Mutating a nanobody against a Roseibium helix-turn-helix regulator

The target, a helix-turn-helix transcriptional regulator from Roseibium (possibly one domain of it): MNATAEMLTSREQEAFASDTAIMTIDEVLADTKLGKTTVYELMATGTFPKSFKLVGKKMVWLRSEIEHWKRWRIEVSKGDERWHPPAE

The starting nanobody: QVQLQESGGGLVQAGDSLRLSCTTSGSILNFPTMGWFRQAPGEEREFGASIRGLDITNYADSVKGRFTISRDNAKNTVYLQMNSLKAEDTAVYYCAASSQWYAYSESDYAYWGQGTQVTVSS

The two are predicted to dock like this:
Amino acid sequence: MNATAEMLTSREQEAFASDTAIMTIDEVLADTKLGKTTVYELMATGTFPKSFKLVGKKMVWLRSEIEHWKRWRIEVSKGDERWHPPAE
Amino acid sequence: QVQLQESGGGLVQAGDSLRLSCTTSGSILNFPTMGWFRQAPGEEREFGASIRGLDITNYADSVKGRFTISRDNAKNTVYLQMNSLKAEDTAVYYCAASSQWYAYSESDYAYWGQGTQVTVSS
Repeated sequence: MNATAEMLTSREQEAFASDTAIMTIDEVLADTKLGKTTVYELMATGTFPKSFKLVGKKMVWLRSEIEHWKRWRIEVSKGDERWHPPAE
Repeated sequence: QVQLQESGGGLVQAGDSLRLSCTTSGSILNFPTMGWFRQAPGEEREFGASIRGLDITNYADSVKGRFTISRDNAKNTVYLQMNSLKAEDTAVYYCAASSQWYAYSESDYAYWGQGTQVTVSS
């Protein structure tokens, strides 16, 4: 196992242990205001937080991962070419 | 065409500090994950540090506590602050970028700089 995979895994394990709040797909949709199709498209391209199976086939996310991703997307939106700060 | 340009390498003494910079030619916001890798002569390139999103960082055990990765999105720049340098830190340091939210291995980084030489003499 290479050092990159081990380091990322350790960091994610520490974050997981410190916060176990989880979200279902319906909660993710409500919280992000995204459609289900959009969430699955983002997951397929590797640009959305990963889900995991809690019990059986139920797909859930860590709330902390969704919150961090939202903070990042807000930063991206501020950098959008069409967005301009008000003239001073 | 995305271009990554490293700067800040050089020759230093053991115990010194050095800060590397990596500037993207386009918006760094296209790259939620950025990383630094290094390659000593005759060795395989190895992971050093990564930053995901705004502030999730990871480090190789060999540099943990001595190196700090950070990003300044307004300047389209990622930094590697290297403290308490050792001779074993001598390598070419490469900046790398991924458009994916997660990057677990070298192959997940699609964009690479040409590298900057860091030499630590004892």

The site combines a helical stretch of the target, E65 to V76, with a neighboring loop, G46 to K50. The nanobody's L29 and P32 (CDR1), L54 (CDR2) and R71 (framework) gather around target W72. Its R52 and D55 form salt bridges with target E65 and R71, respectively, while its W101 and Y102 (CDR3) reach both loop and helix.

Numbering is sequential along each chain, and residues below are the nanobody's unless marked as the target's. Every structure, gain, loss and neutral result here is a computational estimate, not a measurement.

1. Q: G53 in CDR2 only grazes target H68 and W72. What does G53->Y do? A: It is expected to reduce affinity, so the starting design remains the current lead. The tyrosine lies against target R71, W72 and E75 and hydrogen-bonds to the last. However, L29 and L54 lose contact with target W72, and L54 with target E75, suggesting that the ring displaces useful packing.

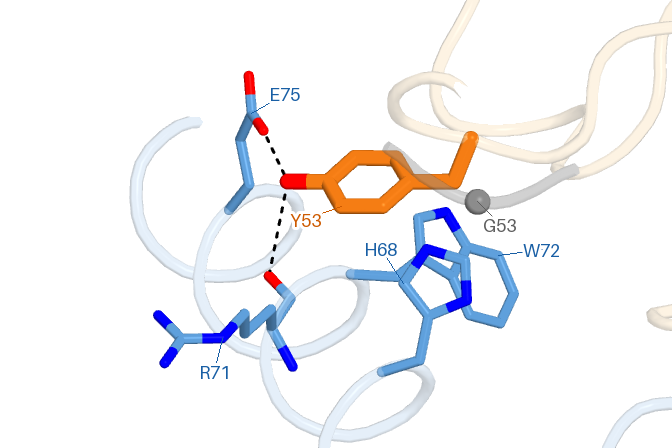
G53->Y beside target H68, R71, W72 and E75, with the old residue gray, the new orange and the target's blue. These views use one predicted model apiece and draw its polar contacts as dashes; the discussion ignores those that don't recur across predictions.

2. Q: S50 in CDR2 has no stable contact with the target. Does S50->T matter? A: The calculation is indifferent, and serine stays. Threonine makes no lasting contact either, which probably explains the tie.

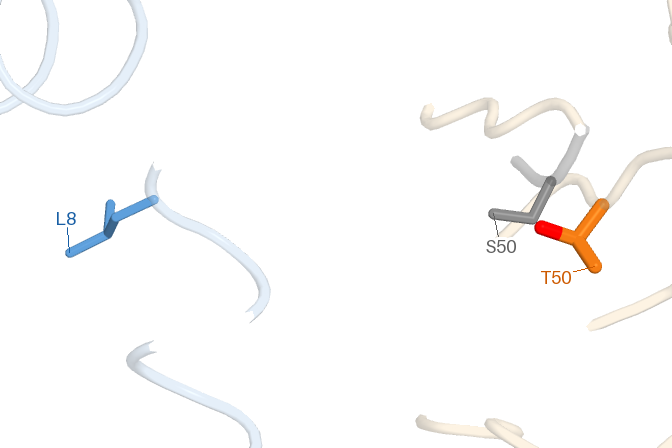
S50->T, shown with target L8.

3. Q: Y104 in CDR3 brushes target K50. How does Y104->H fare? A: Predicted affinity is about the same, and the mutation is not kept. The nanobody shifts and W101 gains contact with target F48, but histidine remains as peripheral as tyrosine.

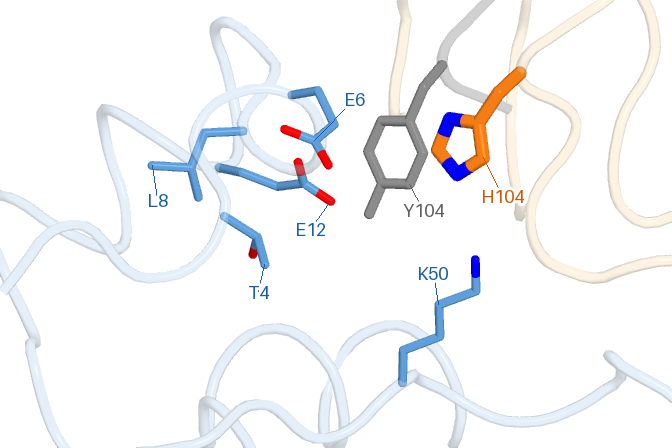
Y104->H with target T4, E6, L8, E12 and K50.

4. Q: L29 rests against target W72, E75 and V76. What follows from L29->R? A: Little change in affinity is expected, and leucine stays. Arginine bonds to both the carboxylate and the backbone of target E75 and touches target V76 and G79. These gains may just offset leaving target W72.

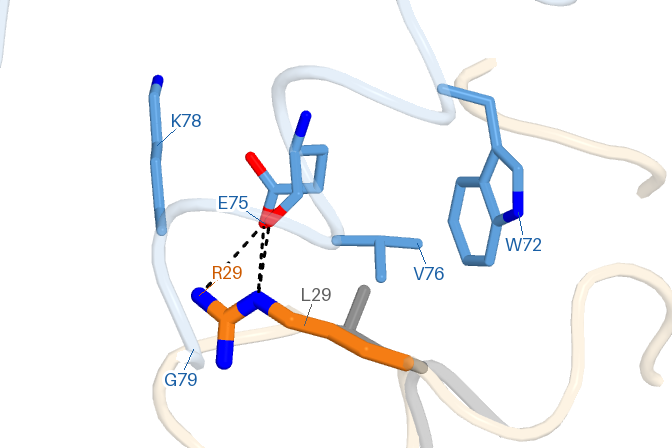
L29->R among target W72, E75, V76, K78 and G79.

5. Q: D55 forms a salt bridge with target R71. What happens with D55->Y? A: The variant is expected to enhance affinity and becomes the current lead. Tyrosine hydrogen-bonds to target R71 and lays its ring against target H68. Packing combined with a polar contact appears to be worth more here than the charge pair.

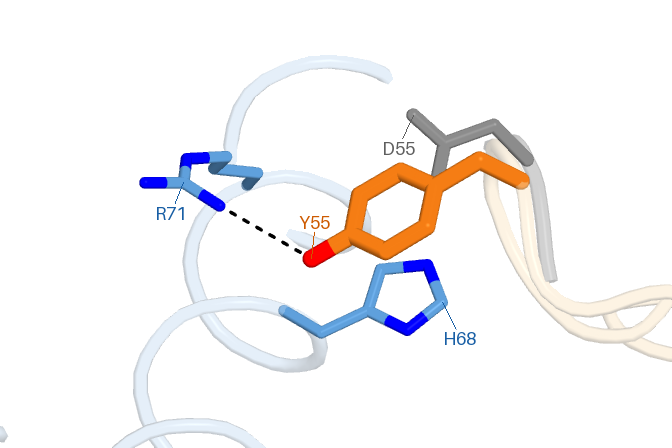
D55->Y beside target H68 and R71.

6. Q: Y59 has no steady partner, and Q100 skims target T45 and G46. Y102 lies against target P49 and K50, hydrogen-bonding to the latter's backbone and to target E65. How do Y59->F, Q100->R and Y102->N fare together? A: The calculation favors them, and all three enter the current lead. F59 remains unengaged, while R100 bonds to the backbone of target T45 and rests on target G46. N102 makes a backbone-to-backbone hydrogen bond with target G46, bonds to the backbone of target F48 and still touches target K50. R52 loses its salt bridge. A closer grip on the loop's backbone may outweigh that loss, though no single mutation can be credited.

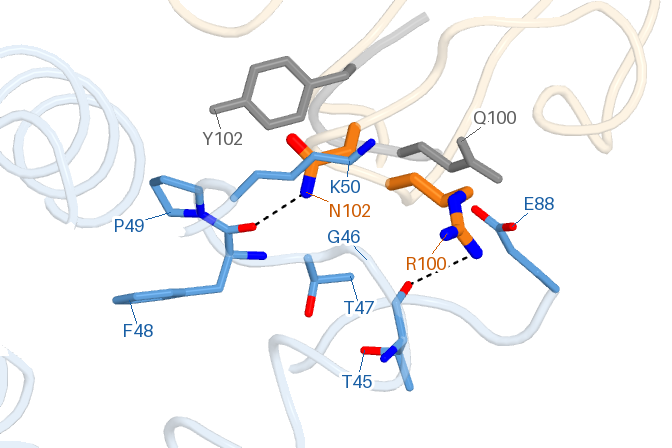
Y102->N and Q100->R with target T45 through K50 and E88.

7. Q: W101 nestles among target T47, F48, P49, H68, W69 and W72, its backbone bonded to that of target G46. What does W101->P do? A: It is expected to reduce affinity sharply and is dropped. No reliable bound arrangement emerges. Proline lacks both the broad ring and a backbone NH, so it probably cannot anchor the loop.

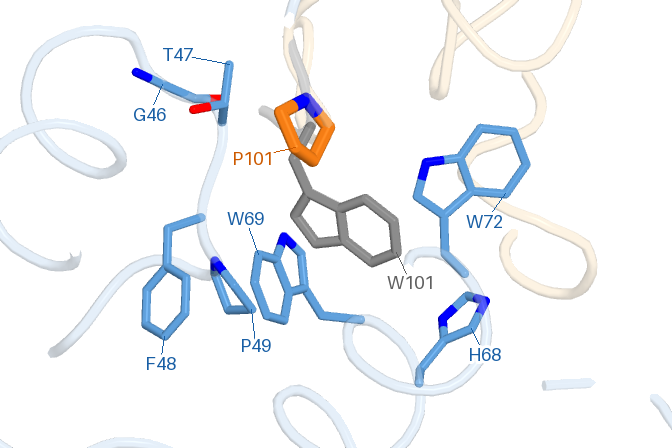
W101->P laid onto the earlier design's pose, with target G46 through P49, H68, W69 and W72.

8. Q: S99 in CDR3 makes glancing contact with target T47. Does S99->Y change anything? A: The computed result is neutral, and serine stays. The nanobody repositions, but the larger side chain still only grazes target T47, apparently finding nothing to settle against.

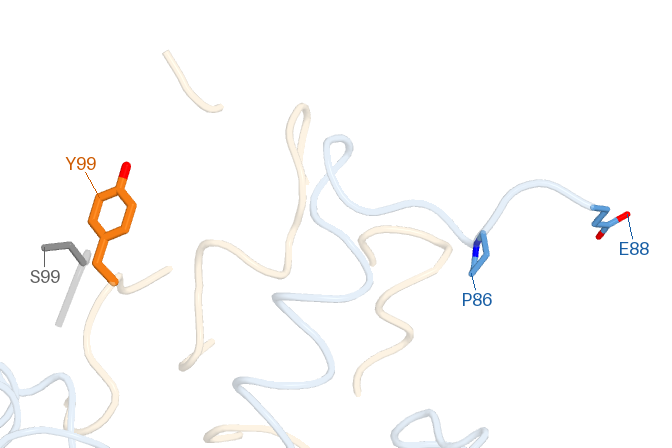
S99->Y with target P86 and E88.

9. Q: A110 in CDR3 has no lasting target contact. What about A110->I? A: Predicted affinity holds level, so the current lead stands. Despite a shift in pose, isoleucine finds no partner, and its extra hydrophobic surface presumably goes unused.

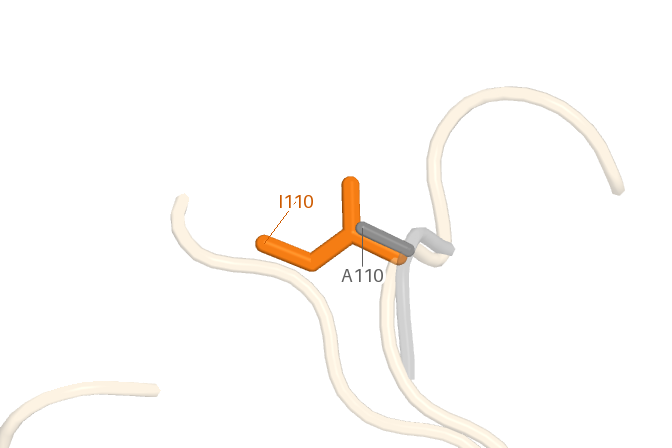
A110->I, with the old binder laid onto the new pose and no target residue close enough to draw.

10. Q: The ring of W101 spans the target's loop and helix. How does W101->L compare? A: The calculation strongly disfavors it, and tryptophan stays. Leucine keeps the backbone bond to target G46 but loses all the ring's packing. In the shifted complex, R52 regains target E65 while L54 stops packing against target H68. As with proline, the missing indole is the likely cause.

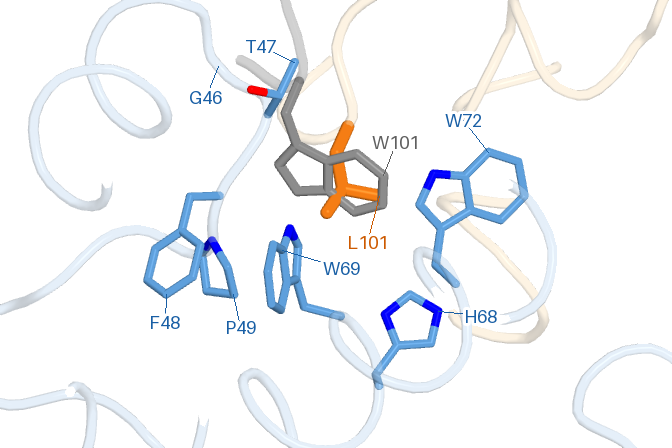
W101->L among target G46 through P49, H68, W69 and W72.

11. Q: L54 presses against target H68, R71 and W72, and its backbone hydrogen-bonds to the first. What comes of L54->M? A: No clear change in affinity is expected, and leucine is retained. The pose moves, placing methionine against target W72 and E75. Y55 loses its contacts while framework N73 bonds to target E75, perhaps an even trade.

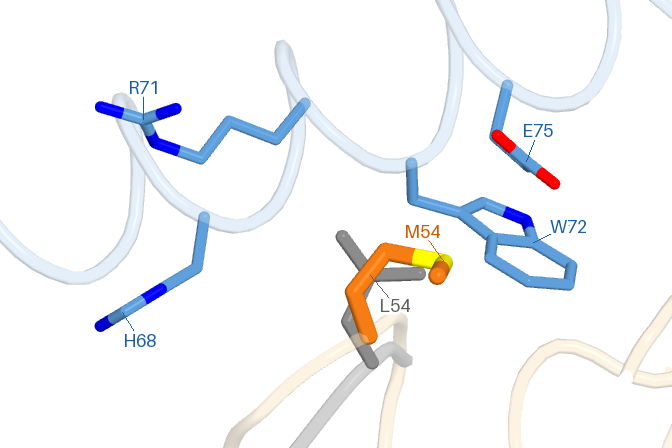
L54->M beside target H68, R71, W72 and E75.

12. Q: G53 skims target H68 and W72, Y104 now leans on target K50, and Y111 has no steady partner. What do G53->V, Y104->M and Y111->R do together? A: They are expected to reduce affinity greatly, and none is kept. Valine meets target W72, methionine leaves target K50, and arginine bonds to the backbone of target A87. The shifted pose adds contacts through R52 and the L29 backbone, but L29, L54 and framework R71 stop packing against target W72. This resembles the displacement seen with G53->Y, although the other mutations may contribute.

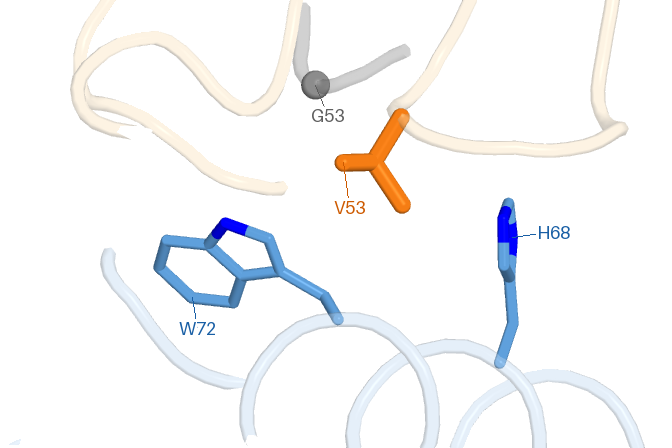
G53->V beside target H68 and W72.

13. Q: L54 sits against target H68, R71 and W72, Y104 touches target K50, and D108 makes no stable contact. How does a variant with L54->T, Y104->E and D108->I fare? A: It is heavily disfavored by the calculation and set aside. Threonine scarcely reaches the helix, and neither E104 nor I108 engages the target. R52 and Y55 gain helix contacts, but R100 and N102 each lose a hydrogen bond to the target's backbone. Reduced packing and a looser hold on the loop may both matter, and the blame cannot be divided.

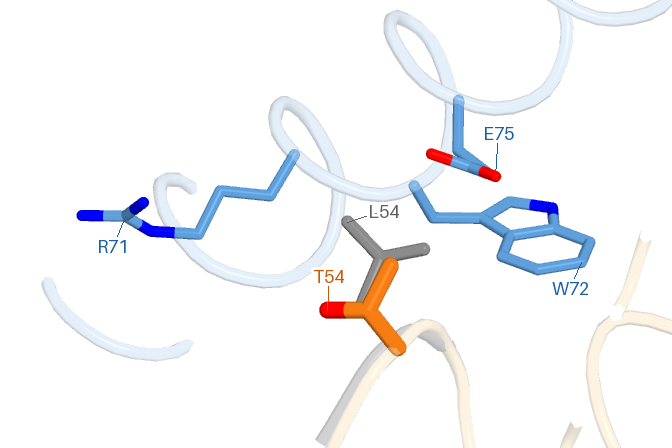
L54->T with target R71, W72 and E75, the old binder laid onto the new pose.

14. Q: F31 in CDR1 lightly touches target W72. What is the effect of F31->Y? A: The calculation finds the two about equal, and phenylalanine stays. Tyrosine is just as marginal, which may explain the tie, although the pose shifts and R100 loses its bond to target T45.

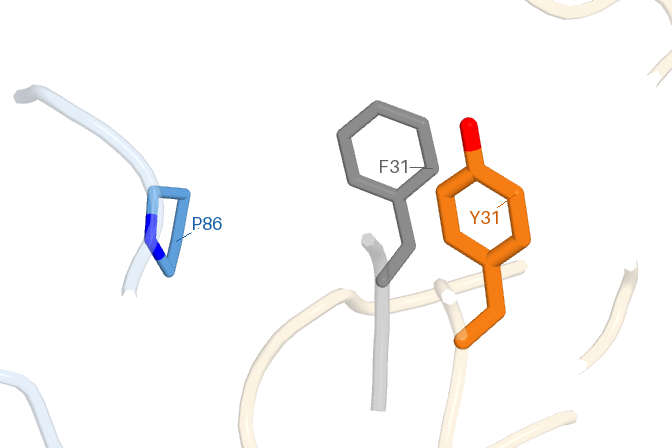
F31->Y, shown with target P86.

15. Q: P32 rests on target W72. What does P32->W bring? A: It is expected to reduce affinity substantially and is discarded. The new ring contacts target T47, W69 and W72, all partners of W101. The nanobody shifts, R52 and W101 bond to target E65, and R100 and N102 lose contacts at target T45 and G46. The bulk plausibly pushes CDR3 out of position.

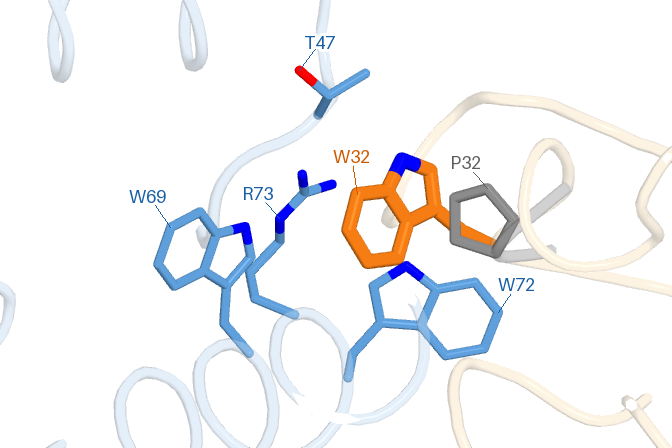
P32->W among target T47, W69, W72 and R73.

16. Q: S98 in CDR3 has no steady target partner. Does S98->D matter? A: The calculation disfavors it, so serine remains. Aspartate has no partner either. R100 loses its bond to target T45 while N102 gains contact with target G46, changes that do not clearly explain the result.

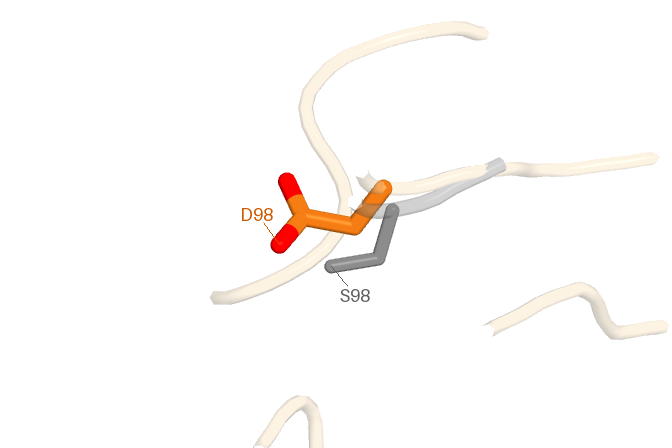
S98->D, with the old binder laid onto the new pose and no target residue near enough to show.

17. Q: N102 bonds to the backbone of target G46 and F48 and touches target K50. How does N102->T compare? A: Expected affinity is essentially unchanged, and asparagine stays. In a shifted pose, threonine gives up target F48 and K50 but bonds to target G46 through both backbone and side chain. Either small polar residue seems able to hold the loop.

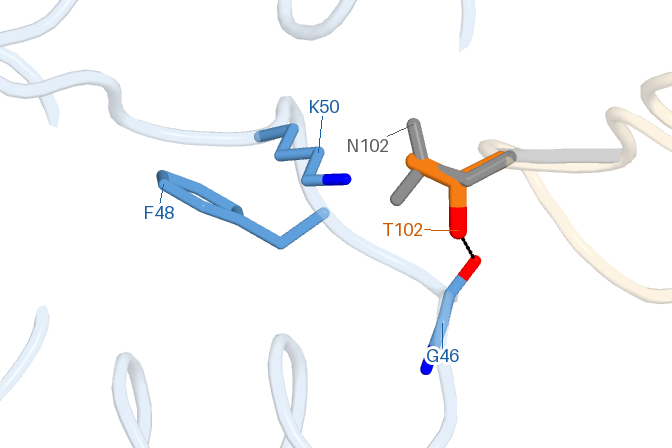
N102->T with target G46, F48 and K50, the old binder laid onto the new pose.

18. Q: P32 contacts target W72, N102 holds the target's loop, and A110 has no partner. What results from P32->L, N102->D and A110->K? A: The calculation strongly disfavors the trio, and the current lead stands. Leucine touches target T47 and W72, aspartate keeps only target K50, and lysine stays unengaged. As the pose moves, R52 and W101 gain bonds to target E65, while L54, Y55 and R100 lose contacts. Crowding at position 32 and lost loop bonds at 102 are both plausible causes, but neither is isolated.

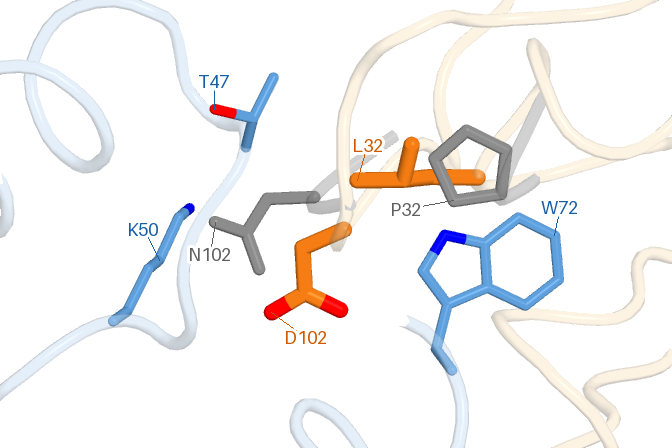
N102->D and P32->L with target T47, K50 and W72, the old binder laid onto the new pose.

19. Q: I56 in CDR2 lies against target H68. What does I56->R do? A: It is expected to enhance affinity and joins the current lead. The pose adjusts, and both R56 and R52 form salt bridges with target E65, while Y55 loses its bond to target R71. Pairing the acid with two arginines probably outweighs the contacts given up.

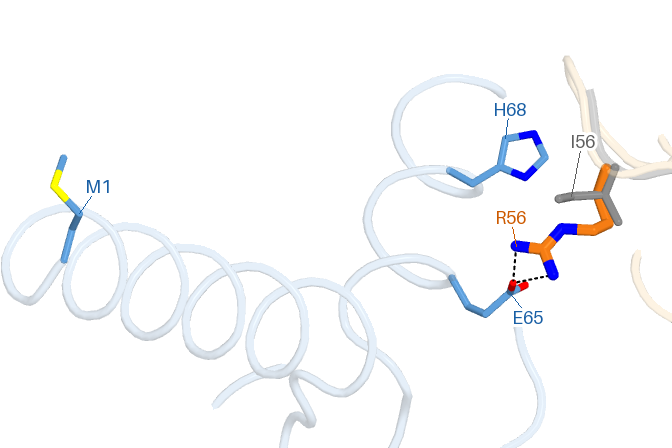
I56->R with target M1, E65 and H68.

The best design overall carries D55->Y, I56->R, Y59->F, Q100->R and Y102->N. The calculation strongly favors it over the start and predicts its interface with confidence.

Its sequence: QVQLQESGGGLVQAGDSLRLSCTTSGSILNFPTMGWFRQAPGEEREFGASIRGLYRTNFADSVKGRFTISRDNAKNTVYLQMNSLKAEDTAVYYCAASSRWNAYSESDYAYWGQGTQVTVSS

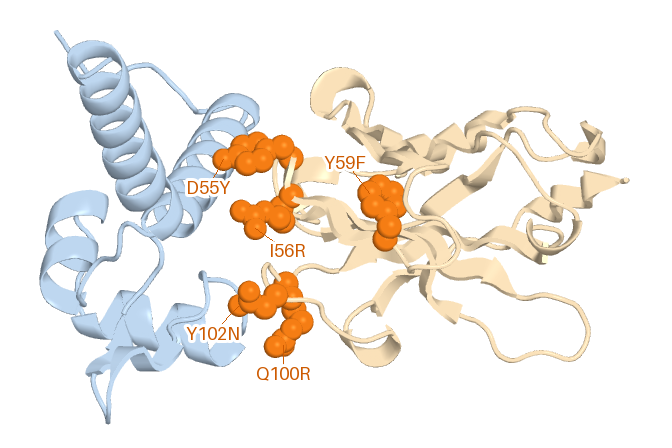
The final complex, with the target pale blue, the nanobody pale orange and side chains that differ from the start as orange spheres.

Against this target, the predictions favor tryptophan at 101 bridging loop and helix, with L29, P32, L54 and framework R71 surrounding target W72. Arginine is tolerated at 29 and methionine at 54. In CDR2, they favor tyrosine at 55 against target H68 and arginine at 56 joining R52 at target E65. At 102, a small, neutral polar residue such as asparagine or threonine suits the backbone of the target's loop.

The predictions argue against replacing W101, placing aspartate at 98, or enlarging positions 32 and 53, where added contacts come at their neighbors' expense. Single mutations at the peripheral positions 31, 50, 99, 104 and 110 bring no computed gain.